# Designing a minibinder against translation initiation factor 1A

Target, translation initiation factor 1A: MPEEEPIRVRLPEGKQVLGIVEELLGASRFRVSCKDGHTRICRIPGKFRKRANISVGDIVLVEPWDVESEEKGDILWIYTKTHANWLRQKGYI

Starting binder, 67 residues: PSIYEEIRAAMEENGMLPDEGYAEQKKKVIARFYRRGLYTTDEIVDIMNEVYDAVEAAQEAAEEANQ

Structure prediction before any mutation:
Amino acid sequence: MPEEEPIRVRLPEGKQVLGIVEELLGASRFRVSCKDGHTRICRIPGKFRKRANISVGDIVLVEPWDVESEEKGDILWIYTKTHANWLRQKGYI
Amino acid sequence: PSIYEEIRAAMEENGMLPDEGYAEQKKKVIARFYRRGLYTTDEIVDIMNEVYDAVEAAQEAAEEANQ
Repeated sequence: MPEEEPIRVRLPEGKQVLGIVEELLGASRFRVSCKDGHTRICRIPGKFRKRANISVGDIVLVEPWDVESEEKGDILWIYTKTHANWLRQKGYI
Repeated sequence: PSIYEEIRAAMEENGMLPDEGYAEQKKKVIARFYRRGLYTTDEIVDIMNEVYDAVEAAQEAAEEANQ
């Protein structure tokens, strides 16, 4: 029997961490308070970095860089309000 | 070759053009050039963004030509 259709929310894999955008720094840079306890300056992926619509308080998925990994990362995904609420309800953030 | 040309070639080798691809490939390129000890991570990523800006401009010109 097919089960109820679950909410499909992208979850962290590997070294990825969830975070909350604390500050917009300009030039597509964002200060993100991450669930692992580190605050990182994060950038938006490639060709979308000028078009991303990120606000303070947004929940984001962060991939720390291999170097300076406690201080730097990429924002891989910006959650909708609905998906962010689901993450909070389930205790992921 | 210039550092721009080297970074652009590495990005192409890792399948990052015209799109950045997956974060794993980006981390690899950043680490490769950072470990040379001549550039900060900010300098390397600024150059990578110059590459993306050039690719974006070429895409926009092609799209306008097709209208």

The target site includes a basic helical stretch (K47, R49, K50, R51), strands of mixed chemistry (R43, E63, K72, D74, L76), and loops carrying P45, G46 and W65 through E68. The binder meets it mainly with helices 2 and 3. All structures and outcomes here are computed, and none comes from a measurement.

## The start of helix 3

Binder T41 rests against target W65 and hydrogen bonds to target E68 and K72. What does T41S do?

Prediction: It is expected to help greatly and is carried forward. Serine keeps both hydrogen bonds and the W65 contact but no longer packs against E68. The hydroxyl seems to be the useful part, while threonine's methyl may crowd the site.

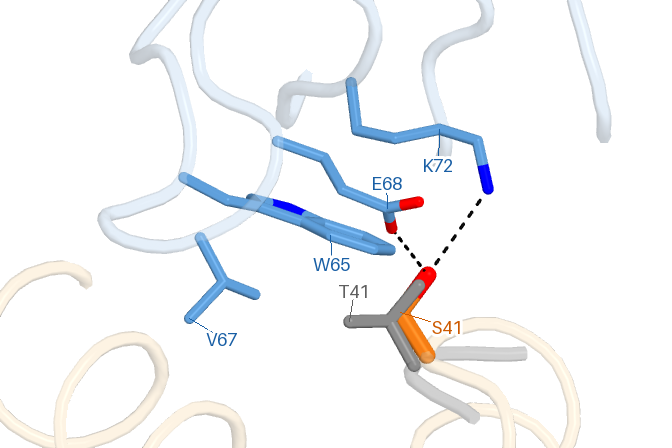
T41S near target W65, E68 and K72, with the old side chain gray, the new one orange and target residues blue. Throughout, dashed lines are the polar contacts of just the one model drawn; the discussion ignores those that don't recur across predictions.

Next door, binder D42 forms salt bridges with target R43 and K72. How does D42E fare?

Prediction: This mutation is predicted to destabilize the complex severely, so D42 stays. The binder has no reliable placement. Since the charge is unchanged, the added length is the likely problem.

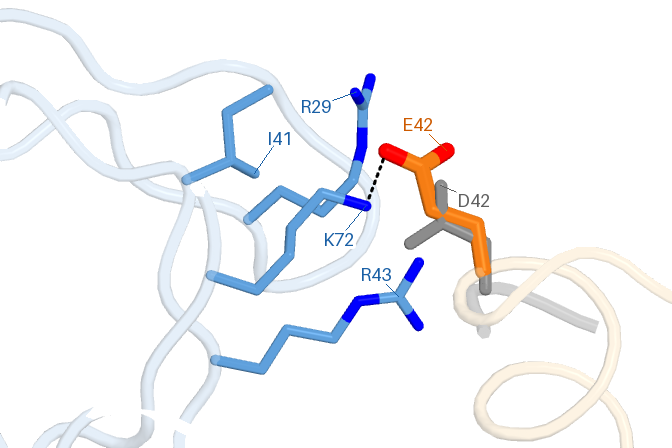
D42E beside target R43 and K72.

## The binder loop and the two contact helices

Binder D19, in a loop, touches target K47, while binder D53 pairs with target R49 and K50. What follows from D19Y/D53F?

Prediction: The pair is predicted to diminish binding sharply and is dropped. No dependable complex emerges. Replacing two acids that face basic residues with aromatic rings probably costs attraction, though their effects cannot be separated.

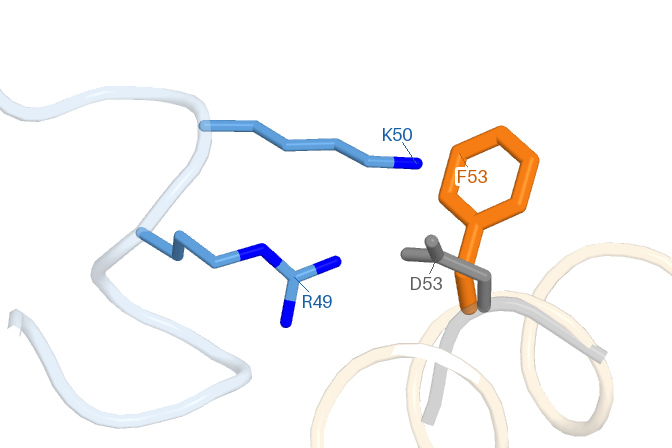
D53F, overlaid on the earlier design's pose, near target R49 and K50.

In the best design so far, binder E20 and Q25 make no consistent target contact, and V45 lies against target R43 and W65. What is the effect of E20N/Q25E/V45A?

Prediction: The variant is predicted to improve binding, and all three mutations are kept. A45 retains both partners, N20 and E25 find no steady ones, and binder K26 gains contact with target P45. A smaller residue at 45 may let the helices settle closer, but no single mutation can be credited.

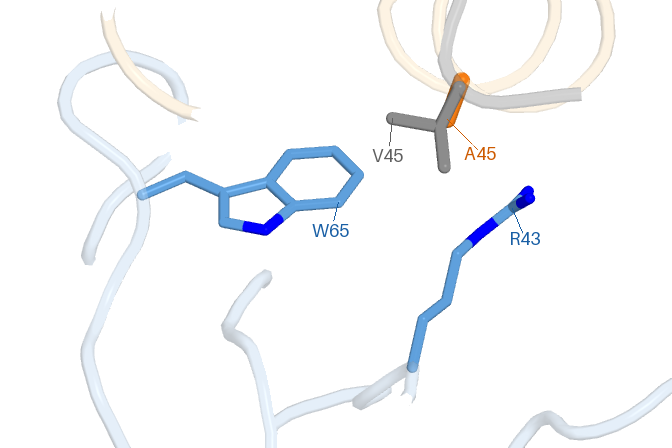
V45A against target R43 and W65.

Binder N49 packs against target R49 and hydrogen bonds to it, partly through backbone. Does N49D change anything?

Prediction: Binding is expected to stay about the same, and N49 is retained. Aspartate keeps the packing and backbone bond and adds salt bridges to target R43 and R49. The other hydrogen bond disappears, as does the contact of binder K26 with target P45, so gains and losses may cancel.

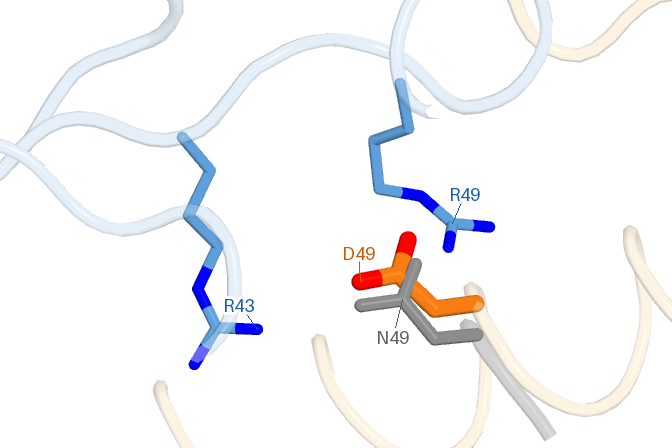
N49D with target R43 and R49.

Binder K26 touches target P45 and W65 and pairs with target D74, while binder Y52 rests on target G46. What comes of K26R/Y52E?

Prediction: Together they are predicted to stabilize the complex, and both join the best design so far. R26 keeps P45 and the D74 salt bridge but leaves W65, and binder D19 loses its packing against target K47. E52 still touches G46 and adds a salt bridge to target R49. That new charge pair is a plausible reason, although neither mutation is tested alone.

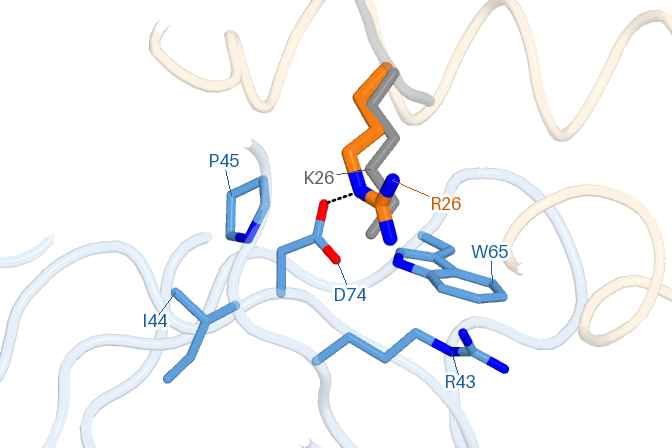
K26R near target P45, W65 and D74.

Binder D46 makes a salt bridge with target R43. How does the complex respond to D46E?

Prediction: The mutation is expected to hurt badly and is not kept. The binder's position becomes uncertain, suggesting that this charge pair depends on aspartate's shorter reach.

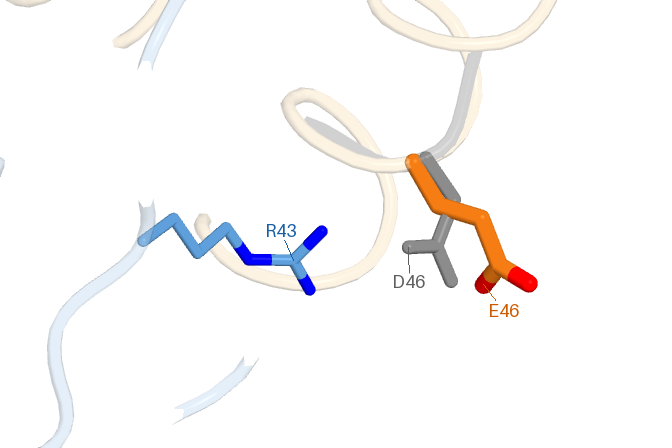
D46E, overlaid on the earlier design's pose, beside target R43.

## The target's W65 loop and basic patch

Binder I30 contacts target W65, and binder N49 lies against target R49 with a backbone hydrogen bond. What does I30V/N49Q do?

Prediction: It is predicted to impair binding greatly, and neither mutation is kept. V30 still reaches W65, but Q49 loses the hydrogen bond and only grazes target S28 and R49. The contacts point toward position 49, though this pair cannot establish the cause.

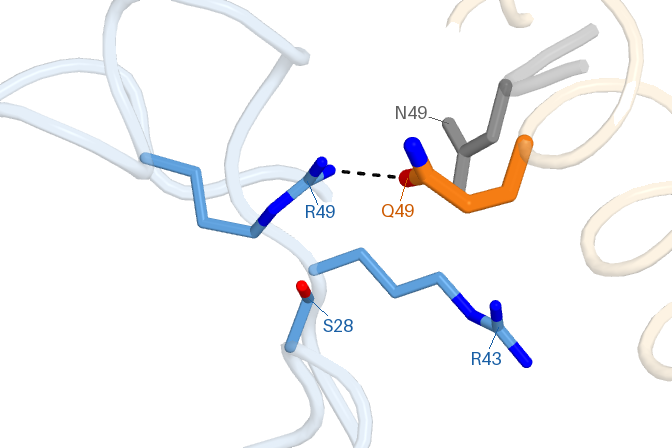
N49Q near target S28, R43 and R49.

Binder D19 now only brushes target K47, and binder Y34 leans on target V67 and E68. What happens with D19K/Y34H?

Prediction: This variant is predicted to destabilize the complex strongly and is set aside. It has no trustworthy pose. Lysine might repel K47, and histidine might cover V67 less well than tyrosine.

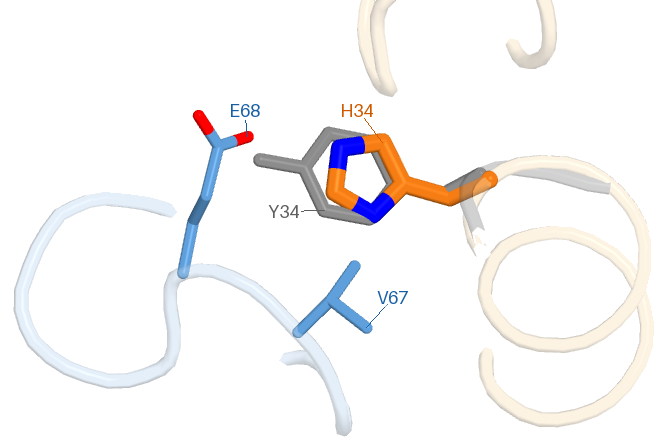
Y34H, overlaid on the earlier design's pose, near target V67 and E68.

Binder D53 forms salt bridges with target R49 and K50. What is expected of D53E?

Prediction: It is predicted to diminish binding steeply, so D53 remains. The complex cannot be modelled with confidence. As at binder positions 42 and 46, matching the charge appears insufficient when the side chain grows longer.

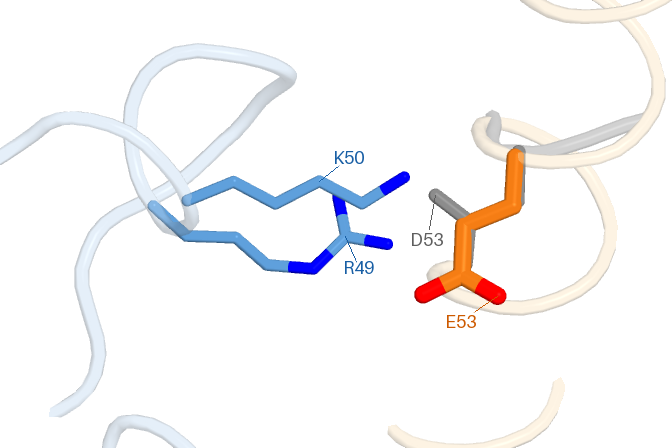
D53E, overlaid on the earlier design's pose, with target R49 and K50.

## Helix 3 along target W65, R43 and R49

Binder S41 touches target W65 and hydrogen bonds to target E68 and K72, while binder D42 pairs with target R43 and K72. How does S41Y/D42E fare?

Prediction: The combination is expected to hurt greatly and is discarded, with no convincing binding arrangement. Tyrosine may be too bulky here, but D42E alone already does comparable predicted damage.

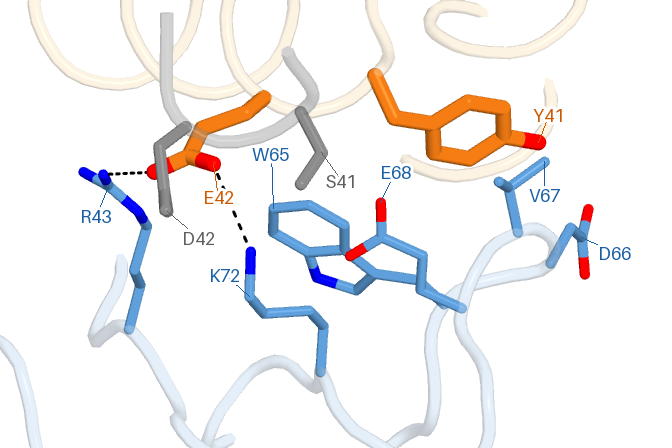
S41Y/D42E near target R43, W65, E68 and K72.

Starting from those same S41 and D42 contacts, what does S41W/D42E do?

Prediction: It too is predicted to impair binding severely and is dropped. The pose is again uncertain. Tryptophan does not rescue D42E, and its own effect remains unknown.

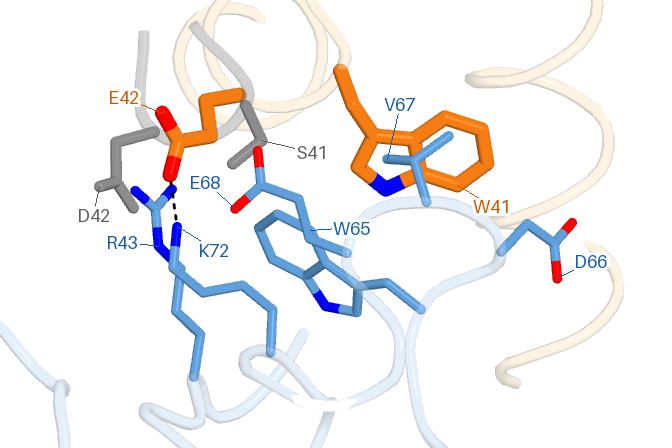
S41W/D42E near target R43, W65, E68 and K72.

Binder N49 still has its packing and backbone hydrogen bond with target R49. What does N49Q do by itself?

Prediction: Alone, it is predicted to diminish binding greatly, and N49 stays. No reliable pose is found. This mutation could therefore account for the I30V/N49Q result. Because aspartate is tolerated here, length seems to matter more than charge.

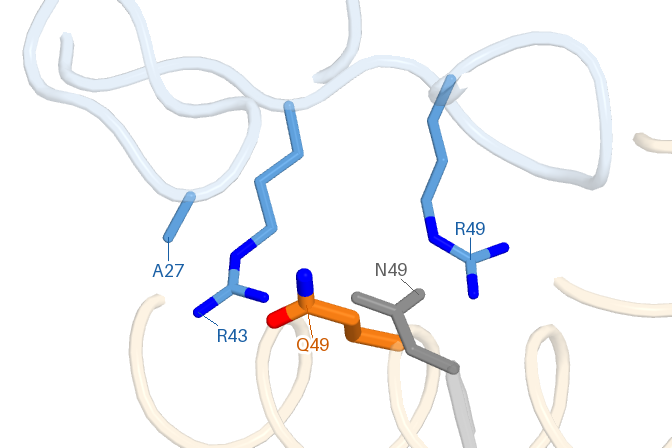
N49Q, overlaid on the earlier design's pose, near target R43 and R49.

Binder A45 nestles against target R43 and W65. What is the effect of A45G?

Prediction: Glycine is expected to hurt, so alanine is kept. G45 makes a backbone hydrogen bond with R43 but loses both packing contacts. Binder N49 gains a hydrogen bond to target R49, while binder D53 and E56 lose their salt bridges to target K50. Alanine's methyl probably fills a small space and steadies the helix.

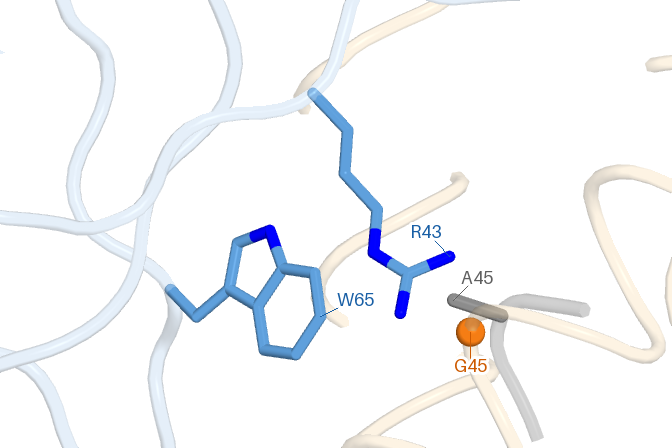
A45G beside target R43 and W65.

## Charged positions across the interface

Binder N20 skims target P45, G46 and K47. Binder K27 touches target W65 and pairs with target E63 and D66, and binder E56 pairs with target K50 and R51. What follows from N20K/K27M/E56R?

Prediction: These mutations are predicted to destabilize the complex greatly, and none is kept. The binder cannot be placed reliably. Methionine cannot form salt bridges, and the new positive charges would face basic residues, so any of the three may contribute.

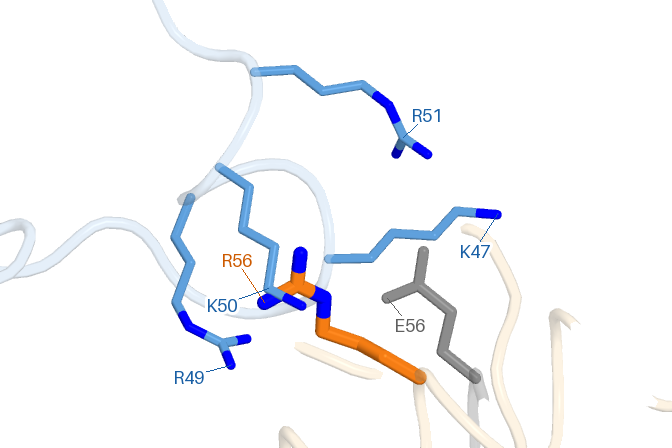
E56R, overlaid on the earlier design's pose, near target K50 and R51.

Binder R26 pairs with target D74, binder K27 with target E63 and D66, and binder D53 with target R49 and K50. How does R26L/K27I/D53L fare?

Prediction: It is expected to hurt severely and is rejected. No well-defined complex results. Hydrophobic side chains apparently cannot replace this set of salt bridges, though each position's share is unknown.

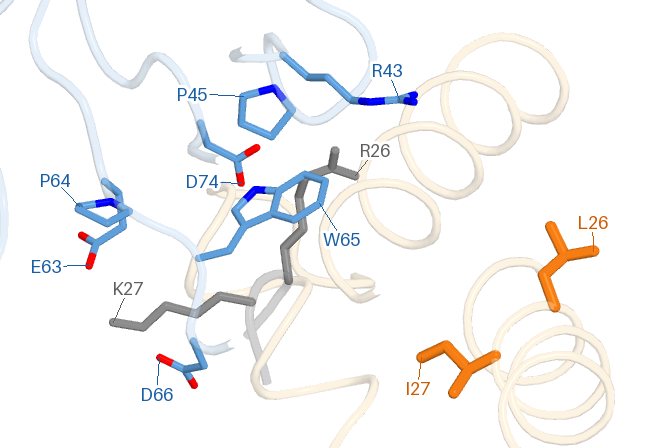
R26L/K27I near target P45, E63, W65, D66 and D74.

Binder D19 makes only glancing contact with target K47. What does D19E do?

Prediction: Predicted binding is essentially unchanged, and D19 stays. E19 has no consistent partner, so this loop position probably has room for a longer acid.

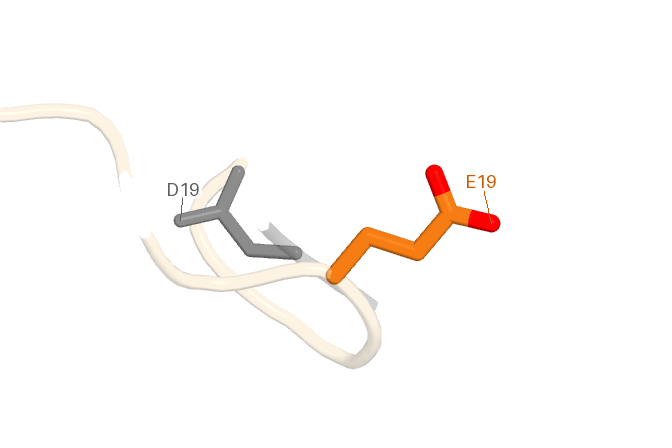
D19E, with no target residue close enough to be drawn.

Binder D42 holds salt bridges to target R43 and K72. What happens with D42S?

Prediction: It is expected neither to help nor to hurt, and D42 is retained. Serine trades the salt bridges for hydrogen bonds with R43, including one through backbone. Binder D19 also gains packing against target K47 and a hydrogen bond to its backbone. Set beside D42E, this suggests that a short polar side chain matters more here than charge.

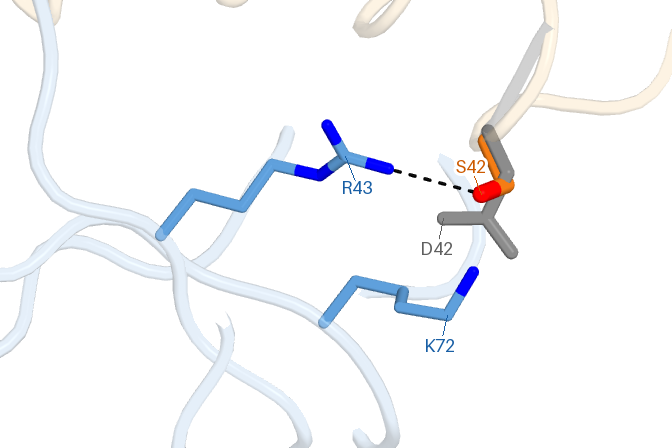
D42S with target R43 and K72.

## The whole interface

The best design overall carries E20N/Q25E/K26R/T41S/V45A/Y52E, a combination predicted to boost binding greatly over the start, and its interface is modelled with confidence.

Final binder: PSIYEEIRAAMEENGMLPDNGYAEERKKVIARFYRRGLYTSDEIADIMNEVEDAVEAAQEAAEEANQ

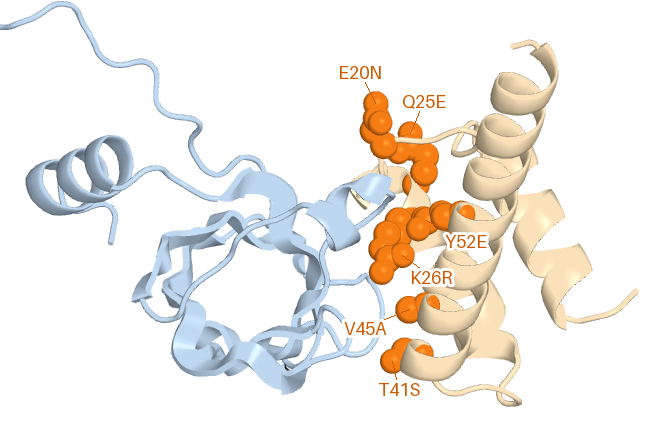
The final complex, with the target pale blue, the binder pale orange and side chains that differ from the start as orange spheres.

The predictions favor complementary charges on either side of close packing around target W65. On binder helix 2, basic R26 and K27 meet target D74, E63 and D66. Binder A23 packs against target E63 and L76, binder I30 against W65, and binder Y34 and R35 against target V67. On binder helix 3, acidic D46, E52, D53 and E56 face target R43, R49, K50 and R51.

Along that helix, the predictions also favor compact side chains: serine at 41, aspartate or serine at 42, alanine at 45, and asparagine or aspartate at 49. They argue against glycine at 45, against stripping away several charge pairs together, and especially against lengthening binder residues 42, 46, 49 or 53, even by one methylene group.